This site posed the problem of gripping a surface made largely of loops and short helices, where aromatic side chains lay beside acidic ones and glycines left the backbone exposed. A binder had to cover the nonpolar groups while finding partners for the polar ones. The target was a bacterial bifunctional deaminase-reductase C-terminal domain-containing protein from Bacteroidota, possibly just one domain of it, and the binder was a nanobody. All structures and outcomes here were computed, and no binding was measured.

Target sequence: MKKLILQEFISTDGFCADREKTTGFFDGTYNNIGNEITPHQEKLMESIDLILLGKETYKMFTNYWPDAGGEDSKIAEAMNRTPKIVFSGSLQEVQWGNHGNISLVTEDAITYITSLKQKEEKNMIMWGSISLAQSLLKANLIDEIQLVVVPVAIGKGYSLFPEDFKLFHLALSDHKIFSNGVALLTYKPQEVLRPI

Starting nanobody: QVQLQESGGGLVQAGESLRLSCAASGGTDDIVGMGWFRQAPGKEREFVASIILFGGFTYAMDFVKGRFTISRDNSKNTLYLQMNSLKPEDTAVYYCAAMTKGGDYRDPSSYAYWGQGTQVTVSS

Computed backbone of the complex, before any changes:
Amino acid sequence: MKKLILQEFISTDGFCADREKTTGFFDGTYNNIGNEITPHQEKLMESIDLILLGKETYKMFTNYWPDAGGEDSKIAEAMNRTPKIVFSGSLQEVQWGNHGNISLVTEDAITYITSLKQKEEKNMIMWGSISLAQSLLKANLIDEIQLVVVPVAIGKGYSLFPEDFKLFHLALSDHKIFSNGVALLTYKPQEVLRPI
Amino acid sequence: QVQLQESGGGLVQAGESLRLSCAASGGTDDIVGMGWFRQAPGKEREFVASIILFGGFTYAMDFVKGRFTISRDNSKNTLYLQMNSLKPEDTAVYYCAAMTKGGDYRDPSSYAYWGQGTQVTVSS
């Protein structure tokens, strides 16, 4: 079965990035946040056949994952061997250290991913630029939303969901609560996200 | 070019606390992780703790777990090491370091930029 998973780190008040478009409010503010979820991420990656990235996520990931080590090495191995597609109209080329397994798509992401889901039997995951994620939600292309809720509230920032949409129901299909206060909540959309 | 400046070292008695700071400046947008290392006289530089800016992941060596806490103030580009319950064995020069590409965060060679160090001395 082909499935597109959107996994996002999010504050308790619904933001994936602060006003400066950074994720620094997740880093180090609450000790061992990453260490608690690593076994889950390792297992998740075993089920993933294709990684989808927006431009900004690609830039951050390609600087970290190709040579990541220590406790991150198993995830890095999975990231390196798993095919990756970057969606960008502005990039000229993409690289992933010395590993390959990465390609650039400059055409419309919605059209391309729609075709992939019709033709491919692949489990796919996206960690993404908020704008790409919102576009995929509006297109009803996300089968599963995994929220890694970090126990902070920041008051303002960039929301995962677009503005001005009609009430949008989600069904909880799984959850994990970690000792450091992180909650991983897995939802399935029950309807199409529609503008007001 | 990233520039790192440590502060907050000093002389303290065993059981006391210190908070080290590391101010980062220059091309900080490329930083993917930051860490603290220490070097006692006649010993190799050893990993203490790190924070990976992707996802806020933190790692620390067992000998400091429960006593040292690494944190970062993103608005000031400042890394901290809160050191509680200090022991004479913690006496060392403490170095702040930054990585601009992923690597083994415990390996000093993974870090491209280094501060000049701040001395921590713990007397019994």
């Amino acid at each position: 079965m082909k499935k597109l998973i959107l996994q996002e780190f999010i504050s308790t008040d619904g933001f994936c990035a602060d006003r400066e478009k950074t994720t620094g409010f997740f880093d180090g503010t609450y000790n061992n946040i990453g260490n608690e979820i690593t076994p889950h991420q390792e297992k998740l990656m075993e089920s993933i056949d294709l990684i989808l990235l927006g431009k900004e996520t690609y830039k951050m990931f390609t600087n970290y994952w190709p040579d990541a080590g220590g406790e991150d090495s198993k995830i890095a191995e999975a990231m390196n061997r798993t095919p990756k597609i970057v969606f960008s109209g502005s990039l000229q080329e993409v690289q992933w250290g010395n590993h390959g397994n990465i390609s650039l798509v400059t055409e419309d992401a919605i059209t391309y991913i729609t075709s992939l889901k019709q033709k491919e039997e692949k489990n796919m995951i996206m960690w993404g630029s908020i704008s790409l994620a919102q576009s995929l939600l509006k297109a009803n292309l996300i089968d599963e939303i995994q929220l890694v809720v970090v126990p902070v509230a920041i008051g303002k920032g960039y929301s995962l969901f677009p503005e001005d949409f009609k009430l949008f129901h989600l069904a909880l299909s799984d959850h994990k609560i970690f000792s450091n206060g992180v909650a991983l909540l897995t939802y399935k959309p029950q309807e199409v996200l529609r503008p007001i | 070019q990233v520039q790192l400046q440590e502060s907050g070292g000093g002389l303290v008695q065993a059981g006391e606390s210190l908070r080290l700071s590391c101010a980062a400046s220059g091309g900080t947008d490329d930083i993917v992780g930051m860490g603290w290392f220490r070097q006692a006289p006649g010993k190799e530089r050893e990993f203490v703790a790190s924070i990976i800016l992707f996802g806020g992941f933190t790692y620390a060596m067992d000998f400091v777990k429960g006593r040292f806490t690494i944190s970062r103030d993103n608005s000031k580009n400042t890394l901290y090491l809160q050191m509680n319950s200090l022991k004479p064995e913690d006496t060392a020069v403490y170095y702040c370091a930054a990585m601009t590409k992923g690597g083994d965060y415990r390996d000093p060679s993974s870090y491209a930029y280094w501060g000049q160090g701040t001395q921590v001395t713990v007397s019994s």

Numbering is sequential along each chain, with no antibody scheme applied. At the start, the binder's CDR2 laid Phe54 against target Met60, Phe61 and Trp65, while CDR3 ran along the target from Asn63 to Glu71. Each variant was made from the running best, and its edit was carried forward only if it improved the prediction.

## Variant 1: R106P

The binder carrying R106P was predicted to underperform the running best. Neither arginine nor proline at this CDR3 position made steady contact with the target. Elsewhere, binder Asp104 gained a hydrogen bond to the backbone of target Gly70, and binder Thr58 lost one to target Asn35. The cost may have been indirect, through the loop's shape or charge.

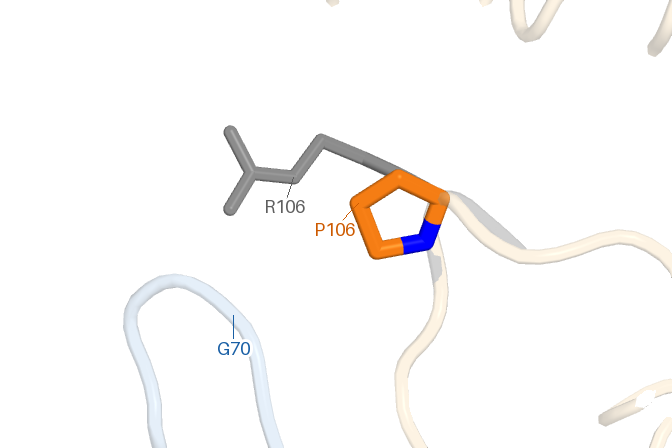
R106P near target Gly70, with the old side chain gray, the new one orange and target residues blue. Dashes in these pictures mark polar contacts in a single prediction; the description keeps to bonds found in a majority of the models.

## Variant 2: G102E

For G102E, the computed verdict was a severely impaired binder. Gly102 in CDR3 had formed a backbone-to-backbone hydrogen bond with target Asn63, and the variant could not be placed reliably on the target. Such a close backbone approach probably left little room for glutamate, whose charge may also have suited this acidic region poorly.

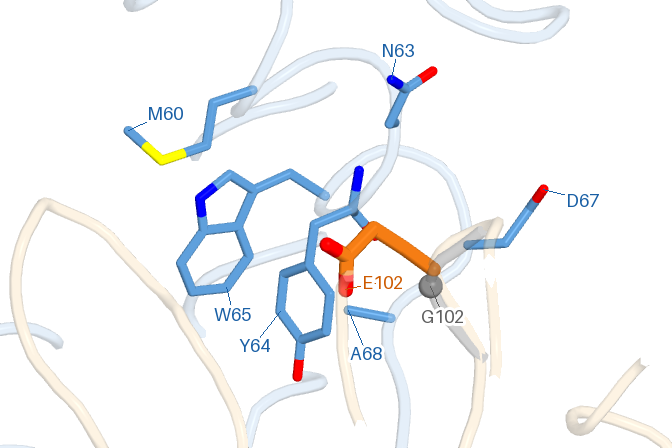
G102E laid onto the earlier pose, with target Met60, Asn63, Tyr64, Trp65, Asp67 and Ala68.

## Variant 3: G103N

G103N probably left the binder holding the target less tightly, according to the prediction. Gly103 had hydrogen-bonded to target Gly69, backbone to backbone, and with asparagine the docking became uncertain. Even a neutral side chain seemed unwelcome, perhaps because CDR3 needed glycine's small size or flexibility here.

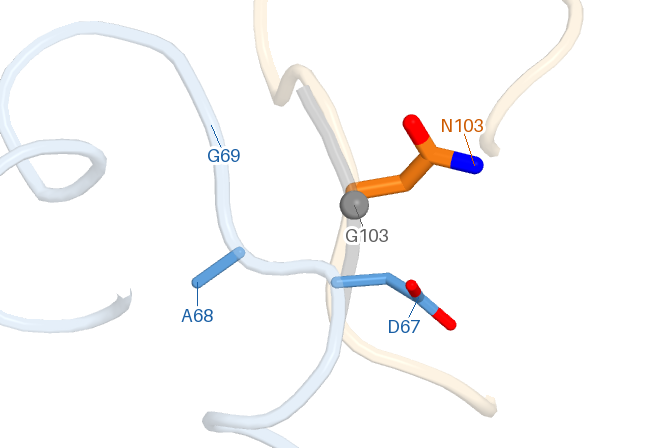
G103N with target Asp67, Ala68 and Gly69.

## Variant 4: G55R

The modeled complex suggested that G55R tightened binding. Gly55 in CDR2 had only grazed target Phe26 and Ile33. Arginine hydrogen-bonded to target Thr38, lay against Tyr64 and Trp65, and formed a salt bridge with Asp72, plausibly suiting this mix of rings and acid with its long, charged side chain. Binder Ser71 also met target Thr29, while binder Thr58 lost its bond to Asn35. The variant became the running best.

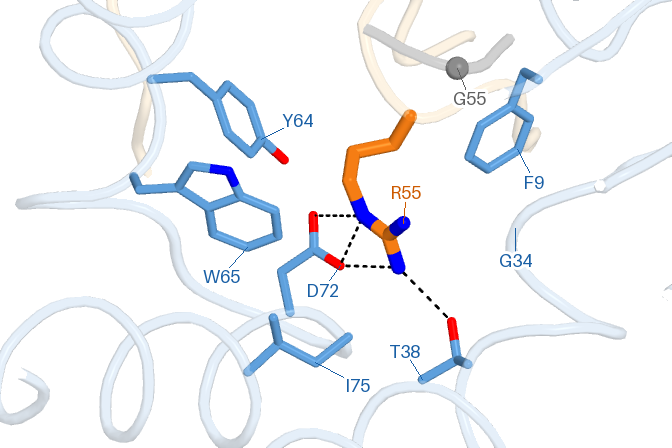
G55R with target Phe9, Gly34, Thr38, Tyr64, Trp65, Asp72 and Ile75.

## Variant 5: D104S

With D104S, the binder fell short of the running best in predicted binding. Asp104 in CDR3 had brushed target Asp67, Gly69 and Gly70, and serine brushed only the glycines. Binder Phe57 gained packing against target Phe9. These small changes did not explain the decline.

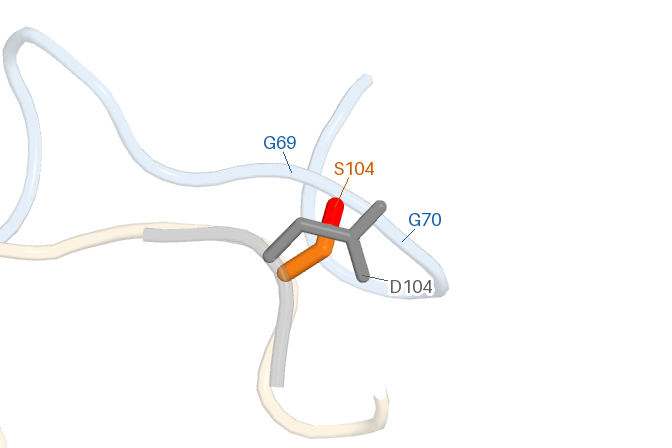
D104S with target Gly69 and Gly70.

## Variant 6: R55N

The computed verdict on R55N was an improved binder. Asparagine gave up arginine's salt bridge, hydrogen bond and aromatic packing, and only skimmed target Phe26 and Tyr30. Around it, the binder's Phe54 gained a backbone hydrogen bond to target Thr23, Phe57 traded Gly34 for Phe9, and Thr58 bonded to the backbone of Asn31. Binder Ile51 and Ser71 lost some packing.

The smaller residue may have let CDR2 settle more favorably, outweighing arginine's direct contacts. Asn55 was carried forward.

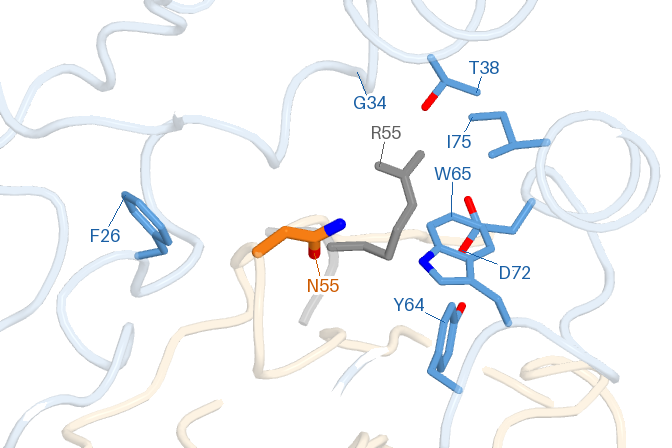
R55N with target Phe26, Gly34, Thr38, Tyr64, Trp65, Asp72 and Ile75.

## Variant 7: Y59S

Y59S was expected to leave the binder gripping far less tightly. Tyr59 in CDR2 had rested against target Asn35 and Glu71 and hydrogen-bonded to Asp72, whereas serine made no lasting contact. The binder shifted, gaining contacts with target Gly34 and Asn31 but losing Phe54's bond to Thr23 and Phe57's packing on Phe9 and Ile37. Serine kept a hydroxyl but apparently lacked the reach and bulk to hold the loop in place.

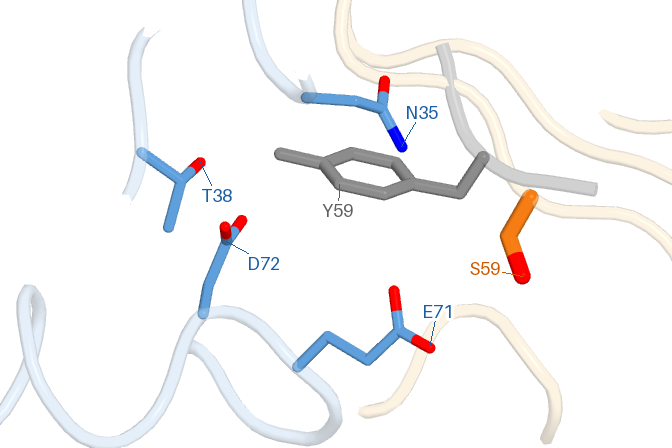
Y59S with target Asn35, Thr38, Glu71 and Asp72.

## Variant 8: I51H

In the modeled complex, I51H loosened binding. Both side chains at this CDR2 position made only glancing contact with target Phe26, Asp27 and Gly28. However, binder Thr58 and framework Arg72 lost their hydrogen bonds to the backbones of target Asn31 and Asp27, respectively. Isoleucine may have supported these neighbors better than a polar ring could.

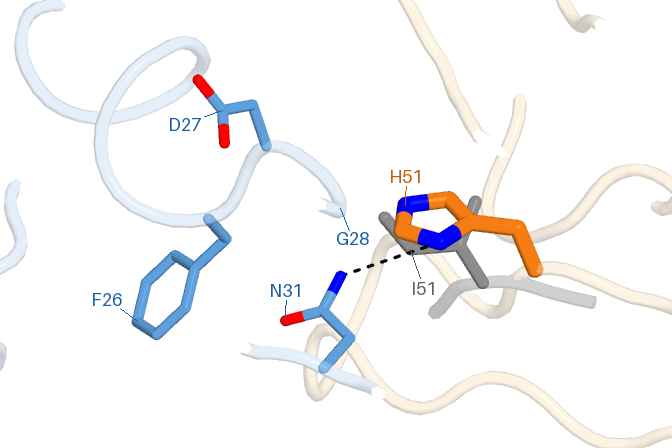
I51H with target Phe26, Asp27, Gly28 and Asn31.

## Variant 9: F57S

The binder carrying F57S underperformed the running best in the prediction. Phe57 in CDR2 had covered target Phe9 and Ile37, while serine instead hydrogen-bonded to the backbone of Gly34. Binder Thr58 also lost its bond to target Asn31. A small polar group seemed a poor exchange for a nonpolar one here.

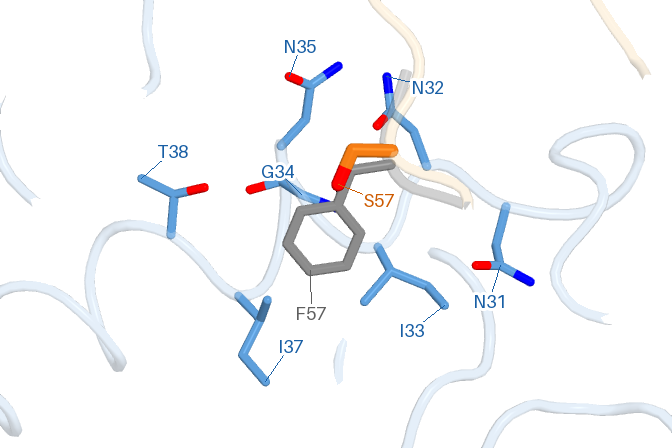
F57S with target Asn31, Asn32, Ile33, Gly34, Asn35, Ile37 and Thr38.

## Variant 10: R106S

For R106S, the computed verdict was an impaired binder. Again neither residue engaged the target steadily, though binder Arg72 lost its backbone bond to target Asp27. Since serine and proline both fared worse, proline's rigidity was unlikely to be the whole explanation. Arginine's positive charge may have helped near the target's acidic residues.

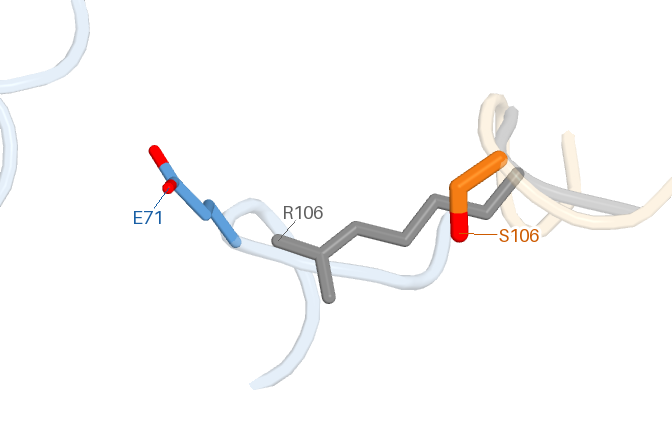
R106S with target Glu71.

## Variant 11: Y105R

Y105R probably made the binder hold more tightly, as modeled. Tyr105 in CDR3 had leaned on target Gly70 and hydrogen-bonded to the backbone of Glu71. Arginine instead formed a salt bridge with target Asp72, and binder Tyr59 moved its hydrogen bond from Asp72 to Glu71. Giving each acid its own partner plausibly outweighed the loss of a salt bridge between binder Lys101 and target Asp67. Arg105 joined Asn55 in the running best.

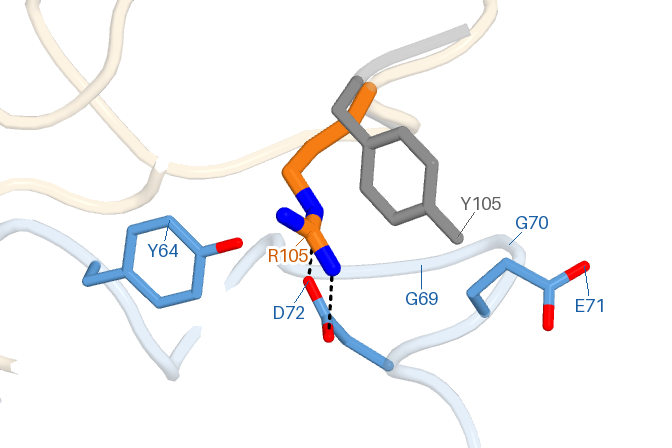
Y105R with target Tyr64, Gly69, Gly70, Glu71 and Asp72.

## Variant 12: N55P

The modeled complex suggested that N55P weakened binding. Proline pressed against target Thr23, where asparagine had only skimmed Phe26 and Tyr30, and the binder changed position. Its Phe54 lost the bond to Thr23, its Phe57 left target Phe9 and Ile37 for Trp65 and Ile75, and its Met61 met Glu71. Proline's constrained backbone may have disrupted the CDR2 shape that asparagine allowed.

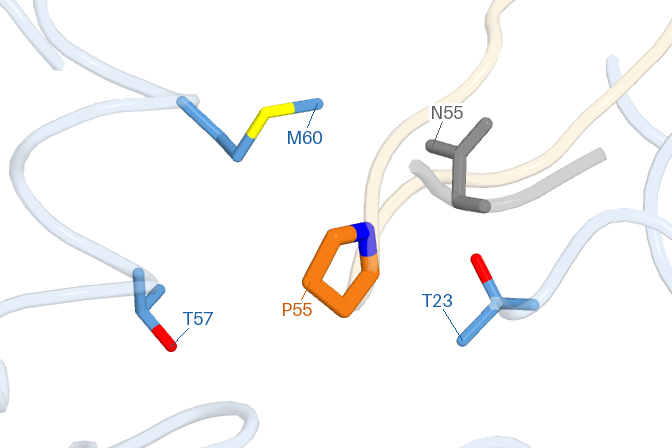
N55P with the old binder laid onto the new pose, showing target Thr23, Thr57 and Met60.

## Variant 13: F57V

The binder carrying F57V roughly matched the running best in predicted binding. Valine gave up the packing against target Phe9 and Ile37 and just reached Thr38, while binder Lys101 regained its salt bridge with target Asp67. The ring thus appeared dispensable in this design. Valine's nonpolar character or the restored bridge could explain why it fared better than serine had in an earlier background. Phe57 was retained.

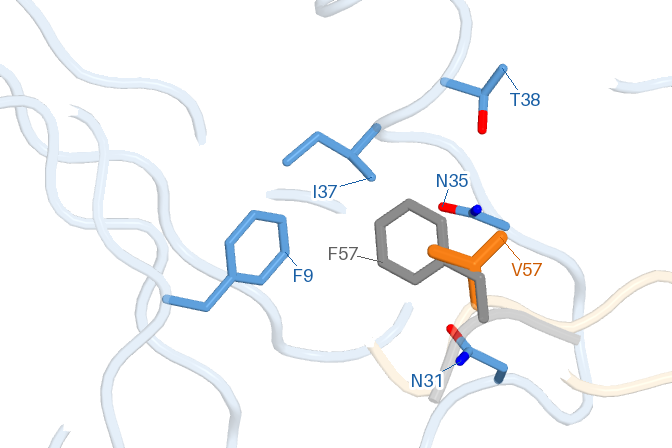
F57V with target Phe9, Asn31, Asn35, Ile37 and Thr38.

## Variant 14: D104N

For D104N, the computed verdict was an essentially equivalent binder. Asparagine, like aspartate, lightly touched target Gly69 and Gly70, and the bridge from binder Lys101 to target Asp67 returned. A negative charge seemed unnecessary here, but removing it brought no clear benefit.

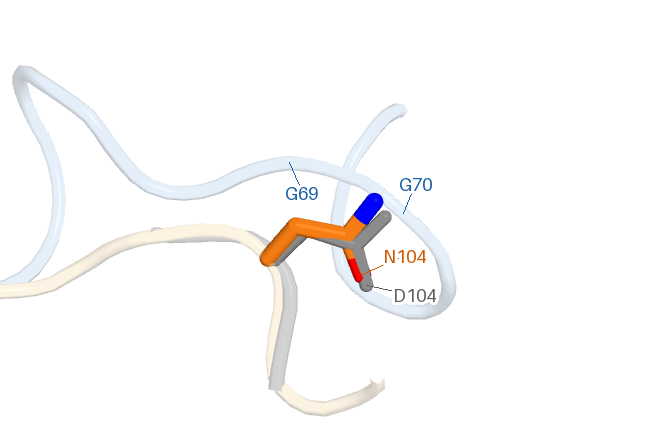
D104N with target Gly69 and Gly70.

## Variant 15: D104Q

D104Q was expected to leave the binder holding about as tightly. The longer glutamine packed against target Gly69 and hydrogen-bonded to the backbone of Gly70, where aspartate had made only light contact. The Lys101 bridge returned again, but binder Tyr59 lost its hydrogen bond to target Glu71. These changes may have offset one another, and Asp104 stayed.

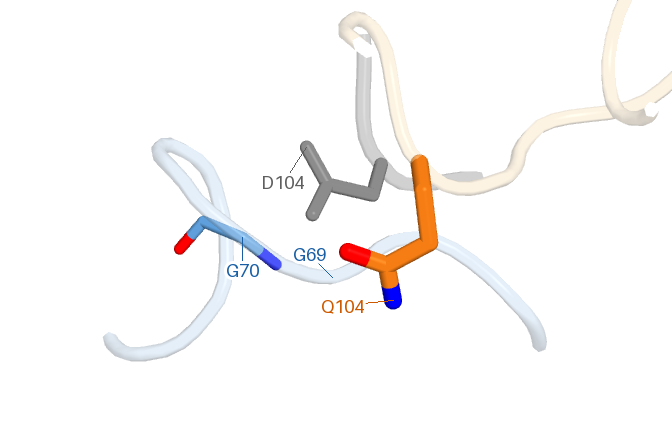
D104Q with target Gly69 and Gly70.

## What the predictions favored

The best design overall was the starting nanobody with G55N+Y105R. It was predicted to bind far better than the start, with a confidently modeled interface.

Final nanobody: QVQLQESGGGLVQAGESLRLSCAASGGTDDIVGMGWFRQAPGKEREFVASIILFNGFTYAMDFVKGRFTISRDNSKNTLYLQMNSLKPEDTAVYYCAAMTKGGDRRDPSSYAYWGQGTQVTVSS

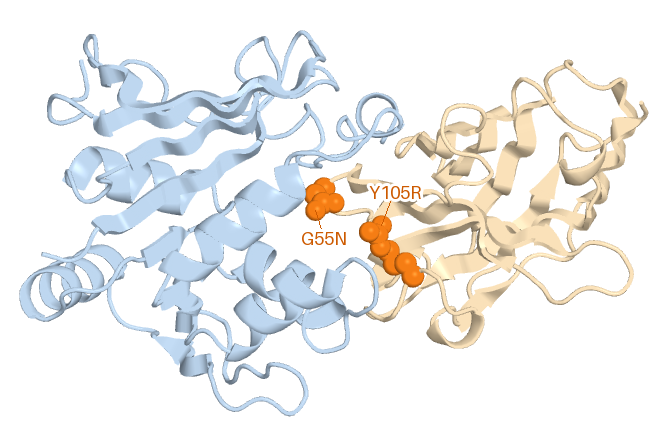
The whole final complex, with the target pale blue, the binder pale orange and the side chains that differ from the start as orange spheres.

The predictions favored glycine at binder positions 102 and 103, paired with the backbones of target Asn63 and Gly69. They also favored a long polar aromatic at 59 and positive charge facing the acidic patch: in the final model, binder Tyr59 and Arg106 engaged target Glu71, and Arg105 bridged to Asp72. Binder Phe54 covered target Met60, Phe61, Tyr64 and Trp65, with Val32 and Ile52 also against Tyr64, although these positions were never varied.

In CDR2, asparagine did best at 55 despite touching little, isoleucine was preferred to histidine at 51, and either nonpolar residue tried served at 57. Position 104 accepted aspartate, asparagine or glutamine. The predictions argued against replacing either CDR3 glycine, shortening Tyr59 or removing Arg106, and against proline at 55 or serine at 57 or 104.